# Varying a minibinder against a jellyfish myosin essential light chain

The starting design is a 92-residue minibinder whose four helices lie against a myosin essential light chain from Scyphozoa.

Target sequence: MDDTLTEEEQIEEMKDCYSIFDRVGDMKVDHDRIIDVLRSLGLNPLTADVNKCLGDSKLVNTRVDFETFYGIYKQLSKTPATGSYDDMVEGLGTMDRETSGVVNSAELRLILMNIGDKMTEDLIDPILAPHEDSSHHVVYRDMIRRVMAG

Starting design: MSEFQLRFELYLALEQILRYLMNNKDGNKRFRERYERRERQAKEKAKERNRRFRLKNRAYFLKYLLENPDDLTEEQKEKAAKLLKRVKRRLR

The predicted pose of the binder on its target:
């Protein structure tokens, strides 16, 4: 959320995002598109956390109105911002015990499968292929730089 | 999936991993303590950094959304493109 905006301006920004996914024009969005609204507002929640919010509010298989979404957004937006290049390098560097500048591709695959949204192998193979060398290592500074070039 | 779409998926995953490491009280205490120390030292600039981080994520996702045409109608693409332009202006 942009703190330089008034509350009214922030809500209008959120409504603009909401309207992208409102197929009917009644400011209701299918429950399975709520994560896309959150992402259009700059959040990266875990899928499980979004599903929990929807389940706790009995919104699964419903079309969610904006006021209900606003409550979900406020709950999920409490996560602090992270994501600088240096932060990511330091984070992945915790796996680089010998400070070699690389991480083993097999170890990175296990992390991707078990932390966060937990990628399937079908997705991991094409995702890591551009970054993995012939020795099955990843130069993670280069990978992070490419990924963040966005 | 295009090369761009794969990079976006990896970006989301890396950010989630980083957040896990920040919140893991047992295994990465040194990483968490260094991060918290840096945040305290940059406290007065944290608002602008968080604002720009959010805007960058918005732009990246809106680009991803527009690169995936099978999931959007033309009307939805037009709304997303308009919003992307506005987000990019605010990043300058």
């Amino acid at each position: 959320m942009d703190d330089t905006l008034t509350e009214e301006e922030q809500i209008e920004e959120m409504k603009d995002c909401y309207s992208i996914f409102d197929r009917v024009g009644d400011m209701k969005v299918d429950h399975d598109r709520i994560i896309d609204v959150l992402r259009s507002l700059g959040l990266n929640p875990l899928t499980a956390d979004v599903n929990k919010c929807l389940g706790d509010s009995k919104l699964v298989n419903t079309r969610v109105d904006f006021e209900t979404f606003y409550g979900i957004y406020k709950q999920l937006s409490k996560t602090p911002a992270t994501g600088s290049y240096d932060d990511m390098v330091e984070g992945l560097g915790t796996m680089d015990r010998e400070t070699s500048g690389v991480v083993n591709s097999a170890e990175l695959r296990l992390i991707l499968m078990n932390i966060g949204d937990k990628m399937t192998e079908d997705l991991i193979d094409p995702i890591l292929a551009p970054h993995e060398d012939s020795s099955h290592h990843v130069v993670y500074r280069d990978m992070i730089r490419r990924v963040m070039a966005g | 999936m295009s090369e761009f779409q794969l990079r976006f998926e990896l970006y989301l995953a890396l950010e989630q991993i980083l957040r896990y490491l920040m919140n893991n009280k047992d295994g990465n205490k040194r990483f968490r303590e260094r991060y918290e120390r840096r945040e305290r030292q940059a406290k007065e600039k944290a608002k602008e950094r968080n604002r720009r981080f959010r805007l960058k994520n918005r732009a990246y996702f809106l680009k991803y959304l527009l690169e995936n045409p099978d999931d959007l109608t033309e009307e939805q693409k037009e709304k997303a493109a308009k919003l992307l332009k506005r987000v990019k202006r605010r990043l300058r």

Binder helix 1 covers a hydrophobic surface that includes target Met88, Ile127 and Val147. Helix 2 faces target Asp87 and Glu90, helix 3 spans target Ser40 and Ala81, and helix 4 runs past target Glu13 and Ile20.

All structures and outcomes here come from computer prediction, not measurement. Each round modifies the current lead, the best design so far, and is compared with it. Replacements are always in the binder.

## Round 1: Tyr60Phe

Tyr60 in helix 3 hydrogen-bonds to the backbone of target Val147 and touches Gly150. What happens without its hydroxyl?

Result: The variant ranks lower and is dropped. Phenylalanine still touches target Gly150 but cannot form the hydrogen bond, which probably helps anchor the target's C-terminus.

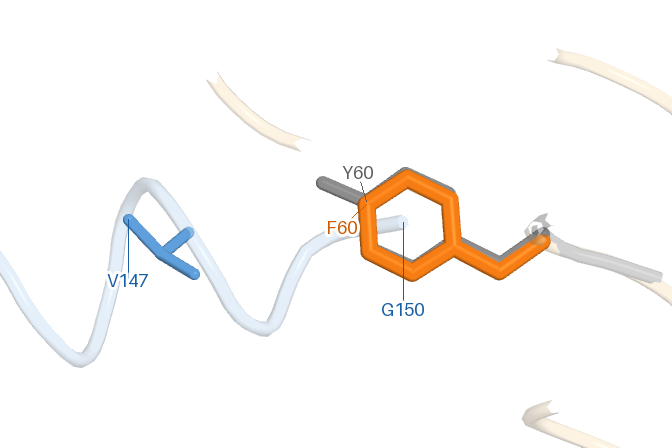
Tyr60Phe beside target Val147 and Gly150, with the old side chain gray, the new one orange and target residues blue. These views use one predicted model apiece and draw its polar contacts as dashes; only those that persist from model to model count as bonds in the text.

## Round 2: Arg30Glu

Arg30 in helix 2 has no lasting contact with the target. Does reversing its charge matter?

Result: Predicted binding is essentially unchanged, and arginine stays. Glutamate finds no partner either, which likely explains the indifference.

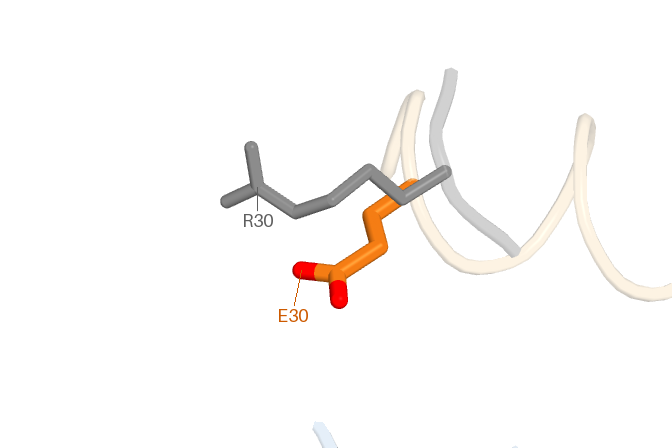
Arg30Glu, with no target residue near enough to draw.

## Round 3: Tyr35Trp

Tyr35 in helix 2 rests against target Thr82 and Asp87. How does a larger ring fare?

Result: The two designs rank about level, so tyrosine stays. Tryptophan touches only target Asp87, apparently fitting without adding anything.

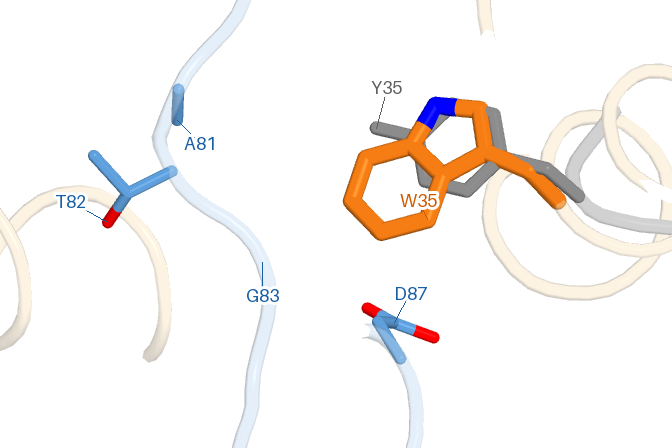
Tyr35Trp near target Thr82 and Asp87.

## Round 4: Arg19Gln/Glu39Gln/Lys45Glu/Phe53Gln

Arg19 in helix 1 bonds to the backbone of target Asn44 and touches Thr79. Phe53 in helix 3 covers target Ala81, Thr82 and Gly83, while binder Glu39 and Lys45 have no regular partners. What does this set do?

Result: Computed binding hardly moves, and the set is not adopted. Gln19 only grazes the target, Gln53 loses target Thr82, and positions 39 and 45 remain free. New contacts, including binder Arg54 bonding to the target Thr79 backbone, may offset the losses.

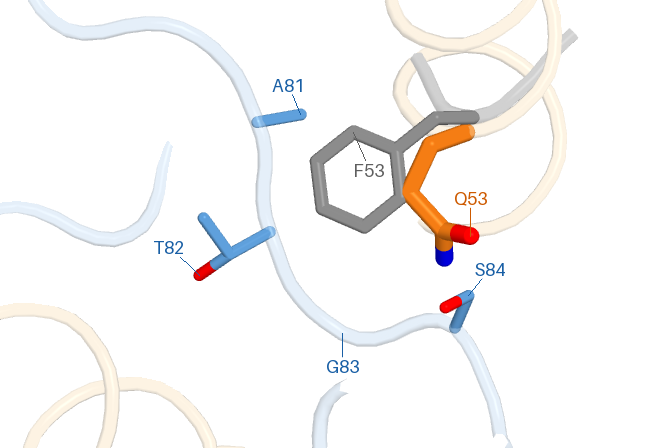
Phe53Gln beside target Ala81 through Ser84.

## Round 5: Leu12Ile/Arg58Lys/Leu72Ile/Ala80Leu

Arg58 in helix 3 forms a salt bridge with target Glu13 and bonds to the Ser40 backbone. Binder Leu12 meets target Asn44, Leu72 brushes target Arg33, and Ala80 touches target Ile20. Are similar side chains interchangeable here?

Result: The variant comes out behind in the prediction. Ile12 and Leu80 keep their partners and Ile72 loses touch, while Lys58 gives up both polar links. Lysine may be unable to match arginine's branched bonding, though the cause is not isolated.

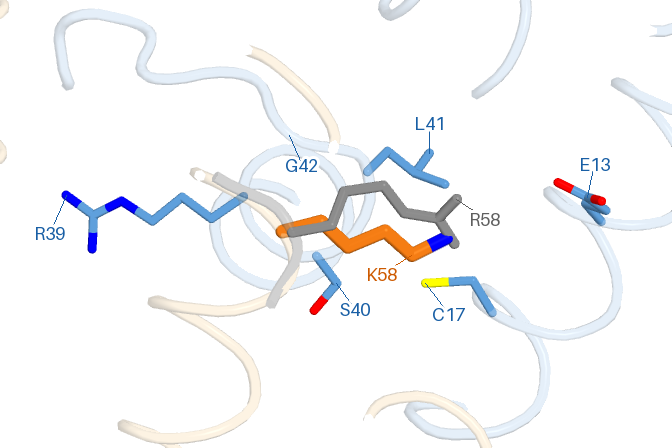
Arg58Lys near target Glu13, Ser40 and Leu41.

## Round 6: Arg19Tyr/Tyr20Leu/Phe61Asp/Lys79Phe

Phe61 in helix 3 nestles among target Phe21, Asp36, Arg39 and Ser40. Binder Arg19 bonds to target Asn44, Tyr20 touches target Ile115, and Lys79 meets target Ser19 and Ile20. How does the interface respond?

Result: Predicted binding is sharply reduced. The binder cannot be placed reliably, so no new contacts can be read. Swapping a ring for a negative charge beside target Asp36 is one plausible cause.

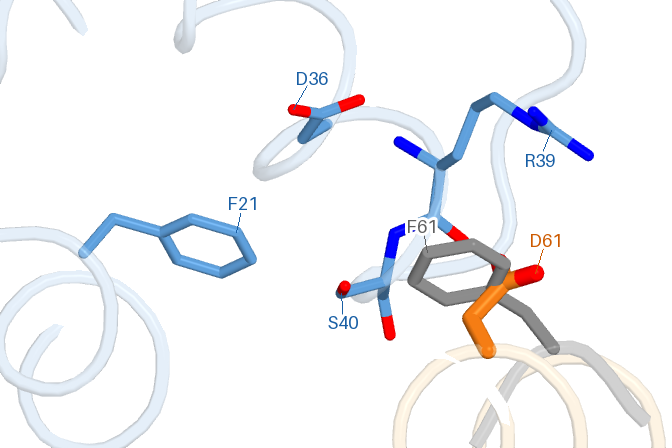
Phe61Asp with target Phe21, Asp36, Arg39 and Ser40.

## Round 7: Leu10Val/Glu15Gln/Asn50Gln/Arg90Lys

In helix 1, Leu10 contacts target Ile127, Met143 and Val147, and Glu15 bonds to target Asn44. Binder Asn50 touches target Ala81, and Arg90 pairs with target Glu13. What follows from these conservative replacements?

Result: The variant ranks higher and becomes the current lead. Val10 trades target Met143 for Met119, and the other three keep their partners. Binder Glu3 gains a salt bridge with target Arg146, and binder Leu6 reaches target Leu123. Helix 1 may sit more snugly, but no single replacement can be credited.

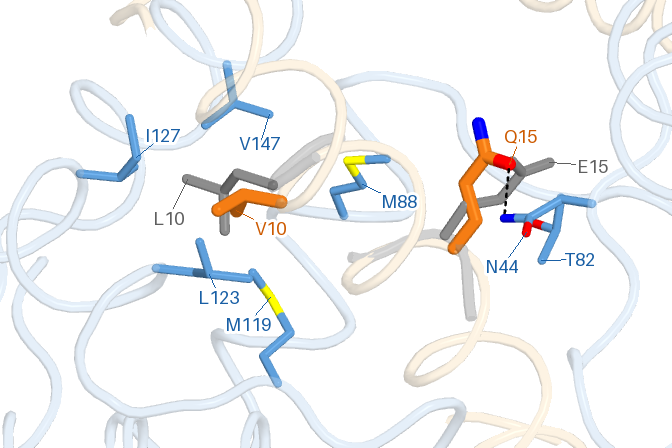
Leu10Val and Glu15Gln near target Asn44, Met119, Ile127 and Val147.

## Round 8: Phe53Gln

Phe53 still covers target Ala81 through Gly83. What does glutamine do on its own?

Result: Computed binding goes down. Gln53 shifts toward target Ser84 and bonds to its backbone, leaving Ala81 and Thr82, while binder Leu12 and Gln16 lose hydrogen bonds to target Asn44. The ring may steady this loop, a loss that round 4's other replacements could have masked.

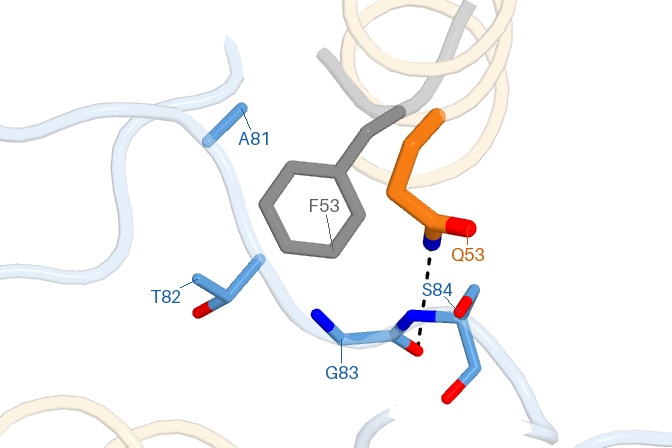
Phe53Gln against target Ala81 through Ser84.

## Round 9: Tyr35Trp

In the current lead, Tyr35 touches target Thr82 and Asp87 and bonds to the Ala81 backbone. How does tryptophan fare in this setting?

Result: Predicted binding is improved, and Trp35 joins the current lead. It now lies against target Pro80 and Thr82, and binder Arg54 gains contact with target Gly42 and Leu43. Broad rings suit proline, and this contact, absent in round 3, may explain the different outcome.

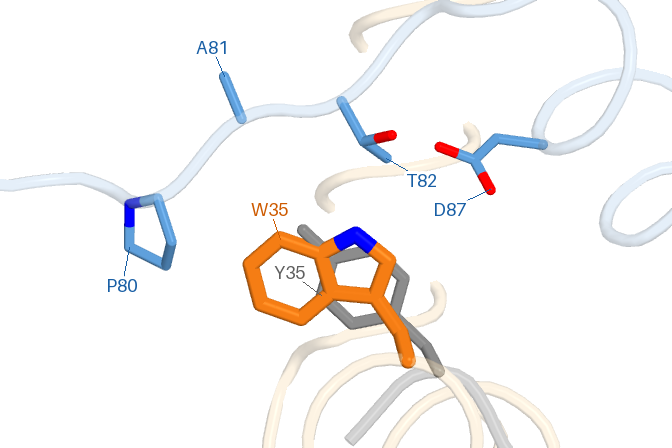
Tyr35Trp with target Pro80, Ala81, Thr82 and Asp87.

## Round 10: Phe53Gln

Phe53 now shares target Thr82 with Trp35, while also touching target Ala81 and Gly83. What does glutamine do in this company?

Result: It ranks lower, so phenylalanine stays. Gln53 touches only target Gly83 and Ser84, and binder Leu12 loses target Asn44. Trp35 apparently cannot cover for the missing ring.

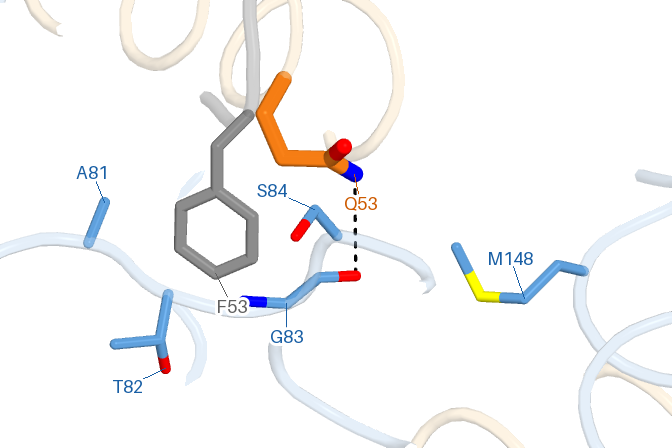
Phe53Gln near target Ala81, Thr82, Gly83 and Ser84.

## Round 11: Phe4His/Arg7Gln/Arg38Lys/Ala80Leu

In helix 1, Phe4 meets target Gly150, and Arg7 lies along target Arg146 and Val147. Binder Arg38 bridges target Asp87 and Glu90, and Ala80 touches target Ile20. What is the combined effect?

Result: The set is predicted to diminish binding greatly. His4 loses contact, Gln7 only skims the target, and Lys38 keeps just target Asp87, although Leu80 adds target Phe21. A looser hold on the target's C-terminus may contribute.

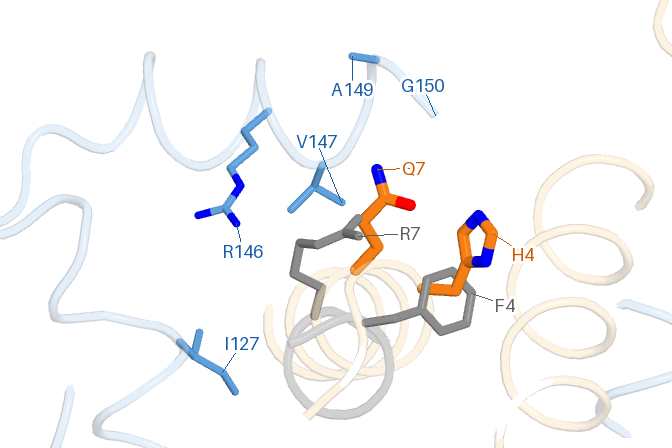
Arg7Gln and Phe4His near target Arg146, Val147 and Gly150.

## Round 12: Arg34Met

Arg34 in helix 2 forms a salt bridge with target Glu90. Can a long, neutral side chain stand in?

Result: The variant comes out behind in the prediction. Methionine touches target Glu90 without pairing with its charge, and binder Trp35 loses target Pro80. The salt bridge probably helps position helix 2.

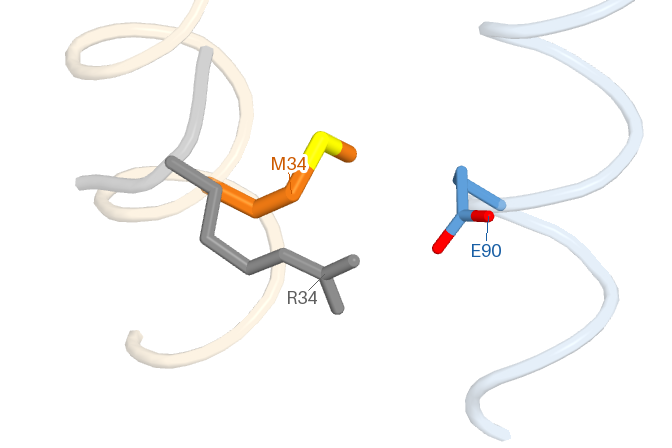
Arg34Met beside target Glu90.

## Round 13: Phe53Tyr

Phe53 lies across target Ala81, Thr82 and Gly83. What does an added hydroxyl do?

Result: Computed binding goes down steeply. Tyrosine keeps target Ala81 and reaches Ser84 but leaves Thr82 and Gly83. Like glutamine, it has a polar tip that may suit this spot poorly, though the contacts do not explain so large a drop.

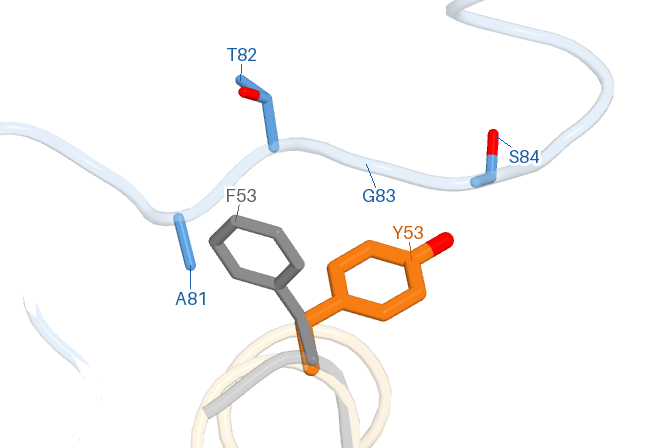
Phe53Tyr beside target Ala81 through Ser84.

## Round 14: Leu6Tyr/Arg58Glu/Ala80Gln/Arg86Lys

Leu6 touches target Leu123, Pro126 and Ile127. Binder Arg58 pairs with target Glu13, Arg86 with target Glu13 and Asp16, and Ala80 meets target Ile20. How do these replacements fare together?

Result: The variant ranks far lower. Tyr6 gains hydrogen bonds to target Ile127 and His131, and Gln80 keeps its contact, but Lys86 loses target Asp16 and Glu58 loses both polar links. A negative charge near target Glu13 is a likely liability, though not tested alone.

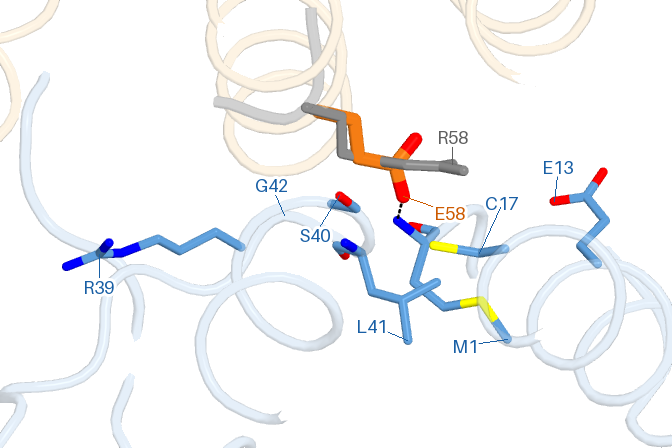
Arg58Glu near target Glu13, Ser40 and Leu41.

## Round 15: Val10Trp

Val10 sits among target Met119, Ile127 and Val147. What happens with a much larger side chain?

Result: Predicted binding is reduced. Tryptophan reaches further, to target Leu112, Ile124, Leu128 and Met143, but binder Tyr11 loses target Met88 and Val147, and binder Leu14 loses target Leu92. The ring seems to gain contacts at its neighbours' expense.

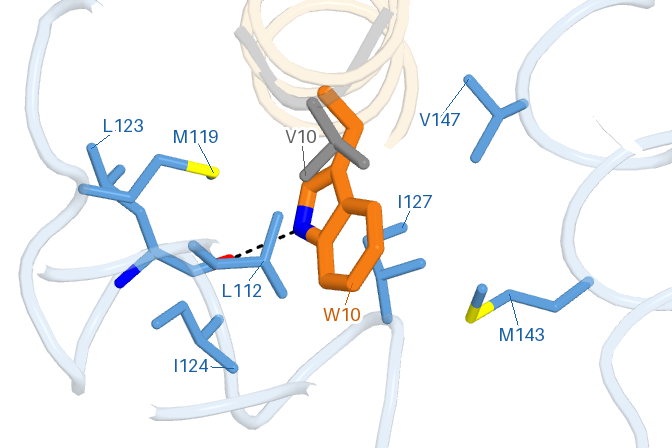
Val10Trp among target Leu112, Met119, Ile127, Met143 and Val147.

## Round 16: Leu14Lys/Lys47Arg/Gln76Arg/Leu83Val

Leu14 in helix 1 contacts target Met88 and Leu92. Binder Lys47 brushes target Asp3, Gln76 bonds to the target Ile20 backbone, and Leu83 touches target Cys17. Where does this set land?

Result: It comes out far behind in the prediction. Lys14 loses target Leu92 and Val83 scarcely reaches the target, while Arg47 changes little and Arg76 keeps its bond. Placing a charge on the hydrophobic face at position 14 is the likeliest cause.

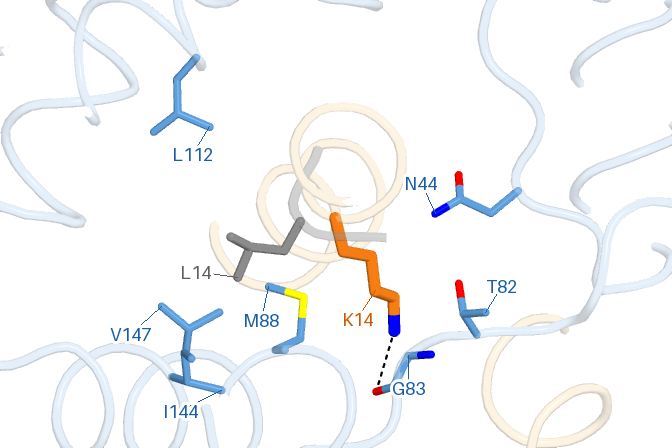
Leu14Lys near target Met88, Leu112 and Val147.

## Round 17: Glu3His/Gln15Ile/Arg19Met/Phe61Met

Glu3 pairs with target Arg146, and binder Gln15 and Arg19 hydrogen-bond to target Asn44. Phe61 touches target Phe21 and the stretch around Arg39. How does the design respond?

Result: Computed binding goes down, and the current lead stands. His3, Ile15 and Met19 retain contact but lose those polar links, and Met61 misses target Phe21. The cost may be shared among them.

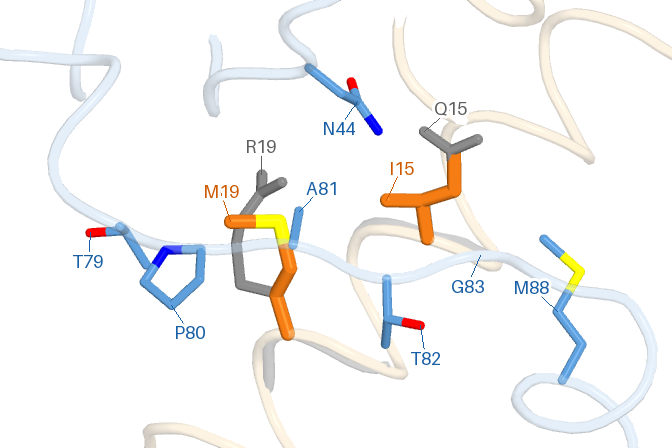
Arg19Met and Gln15Ile near target Asn44, Thr79 and Ala81.

## The final design

The best design, from round 9, carries Leu10Val/Glu15Gln/Tyr35Trp/Asn50Gln/Arg90Lys. It ranks higher than the start, with a confidently predicted interface.

Final sequence: MSEFQLRFEVYLALQQILRYLMNNKDGNKRFRERWERRERQAKEKAKERQRRFRLKNRAYFLKYLLENPDDLTEEQKEKAAKLLKRVKRKLR

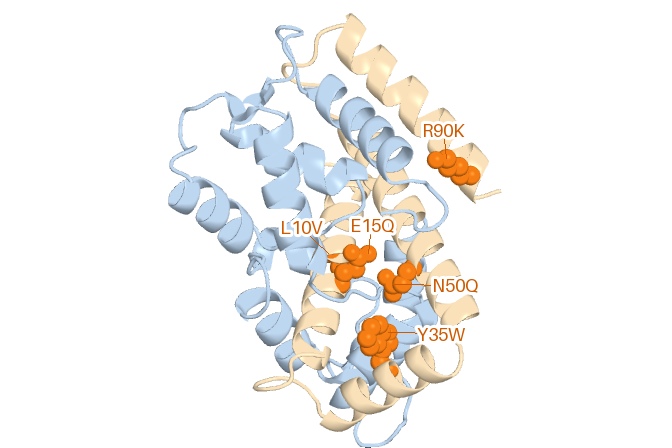
The final complex, with the target pale blue, the binder pale orange and side chains that differ from the start as orange spheres.

## What this target wants from a binder

The predictions favor a hydrophobic helix 1 face, built from Leu6, Val10, Tyr11, Leu14, Ile17 and Leu18, edged by Gln15 and Gln16 bonding to target Asn44. Position 10 does better with valine than with bulky tryptophan.

Single replacements support three specific rings: Phe53 on target Ala81 through Gly83, Tyr60 with its hydroxyl at the target Val147 backbone, and Trp35, provided it can reach target Pro80. They also favor positive Arg34 opposite target Glu90.

Grouped replacements suggest, less firmly, keeping Arg38, Arg58 and Arg86 against the target's acidic patches, Phe4 and Arg7 along its C-terminus, and Phe61 beside target Phe21.

The predictions argue against polar side chains at binder position 53 and, more tentatively, against lysine at 14 or acidic residues at 58 and 61.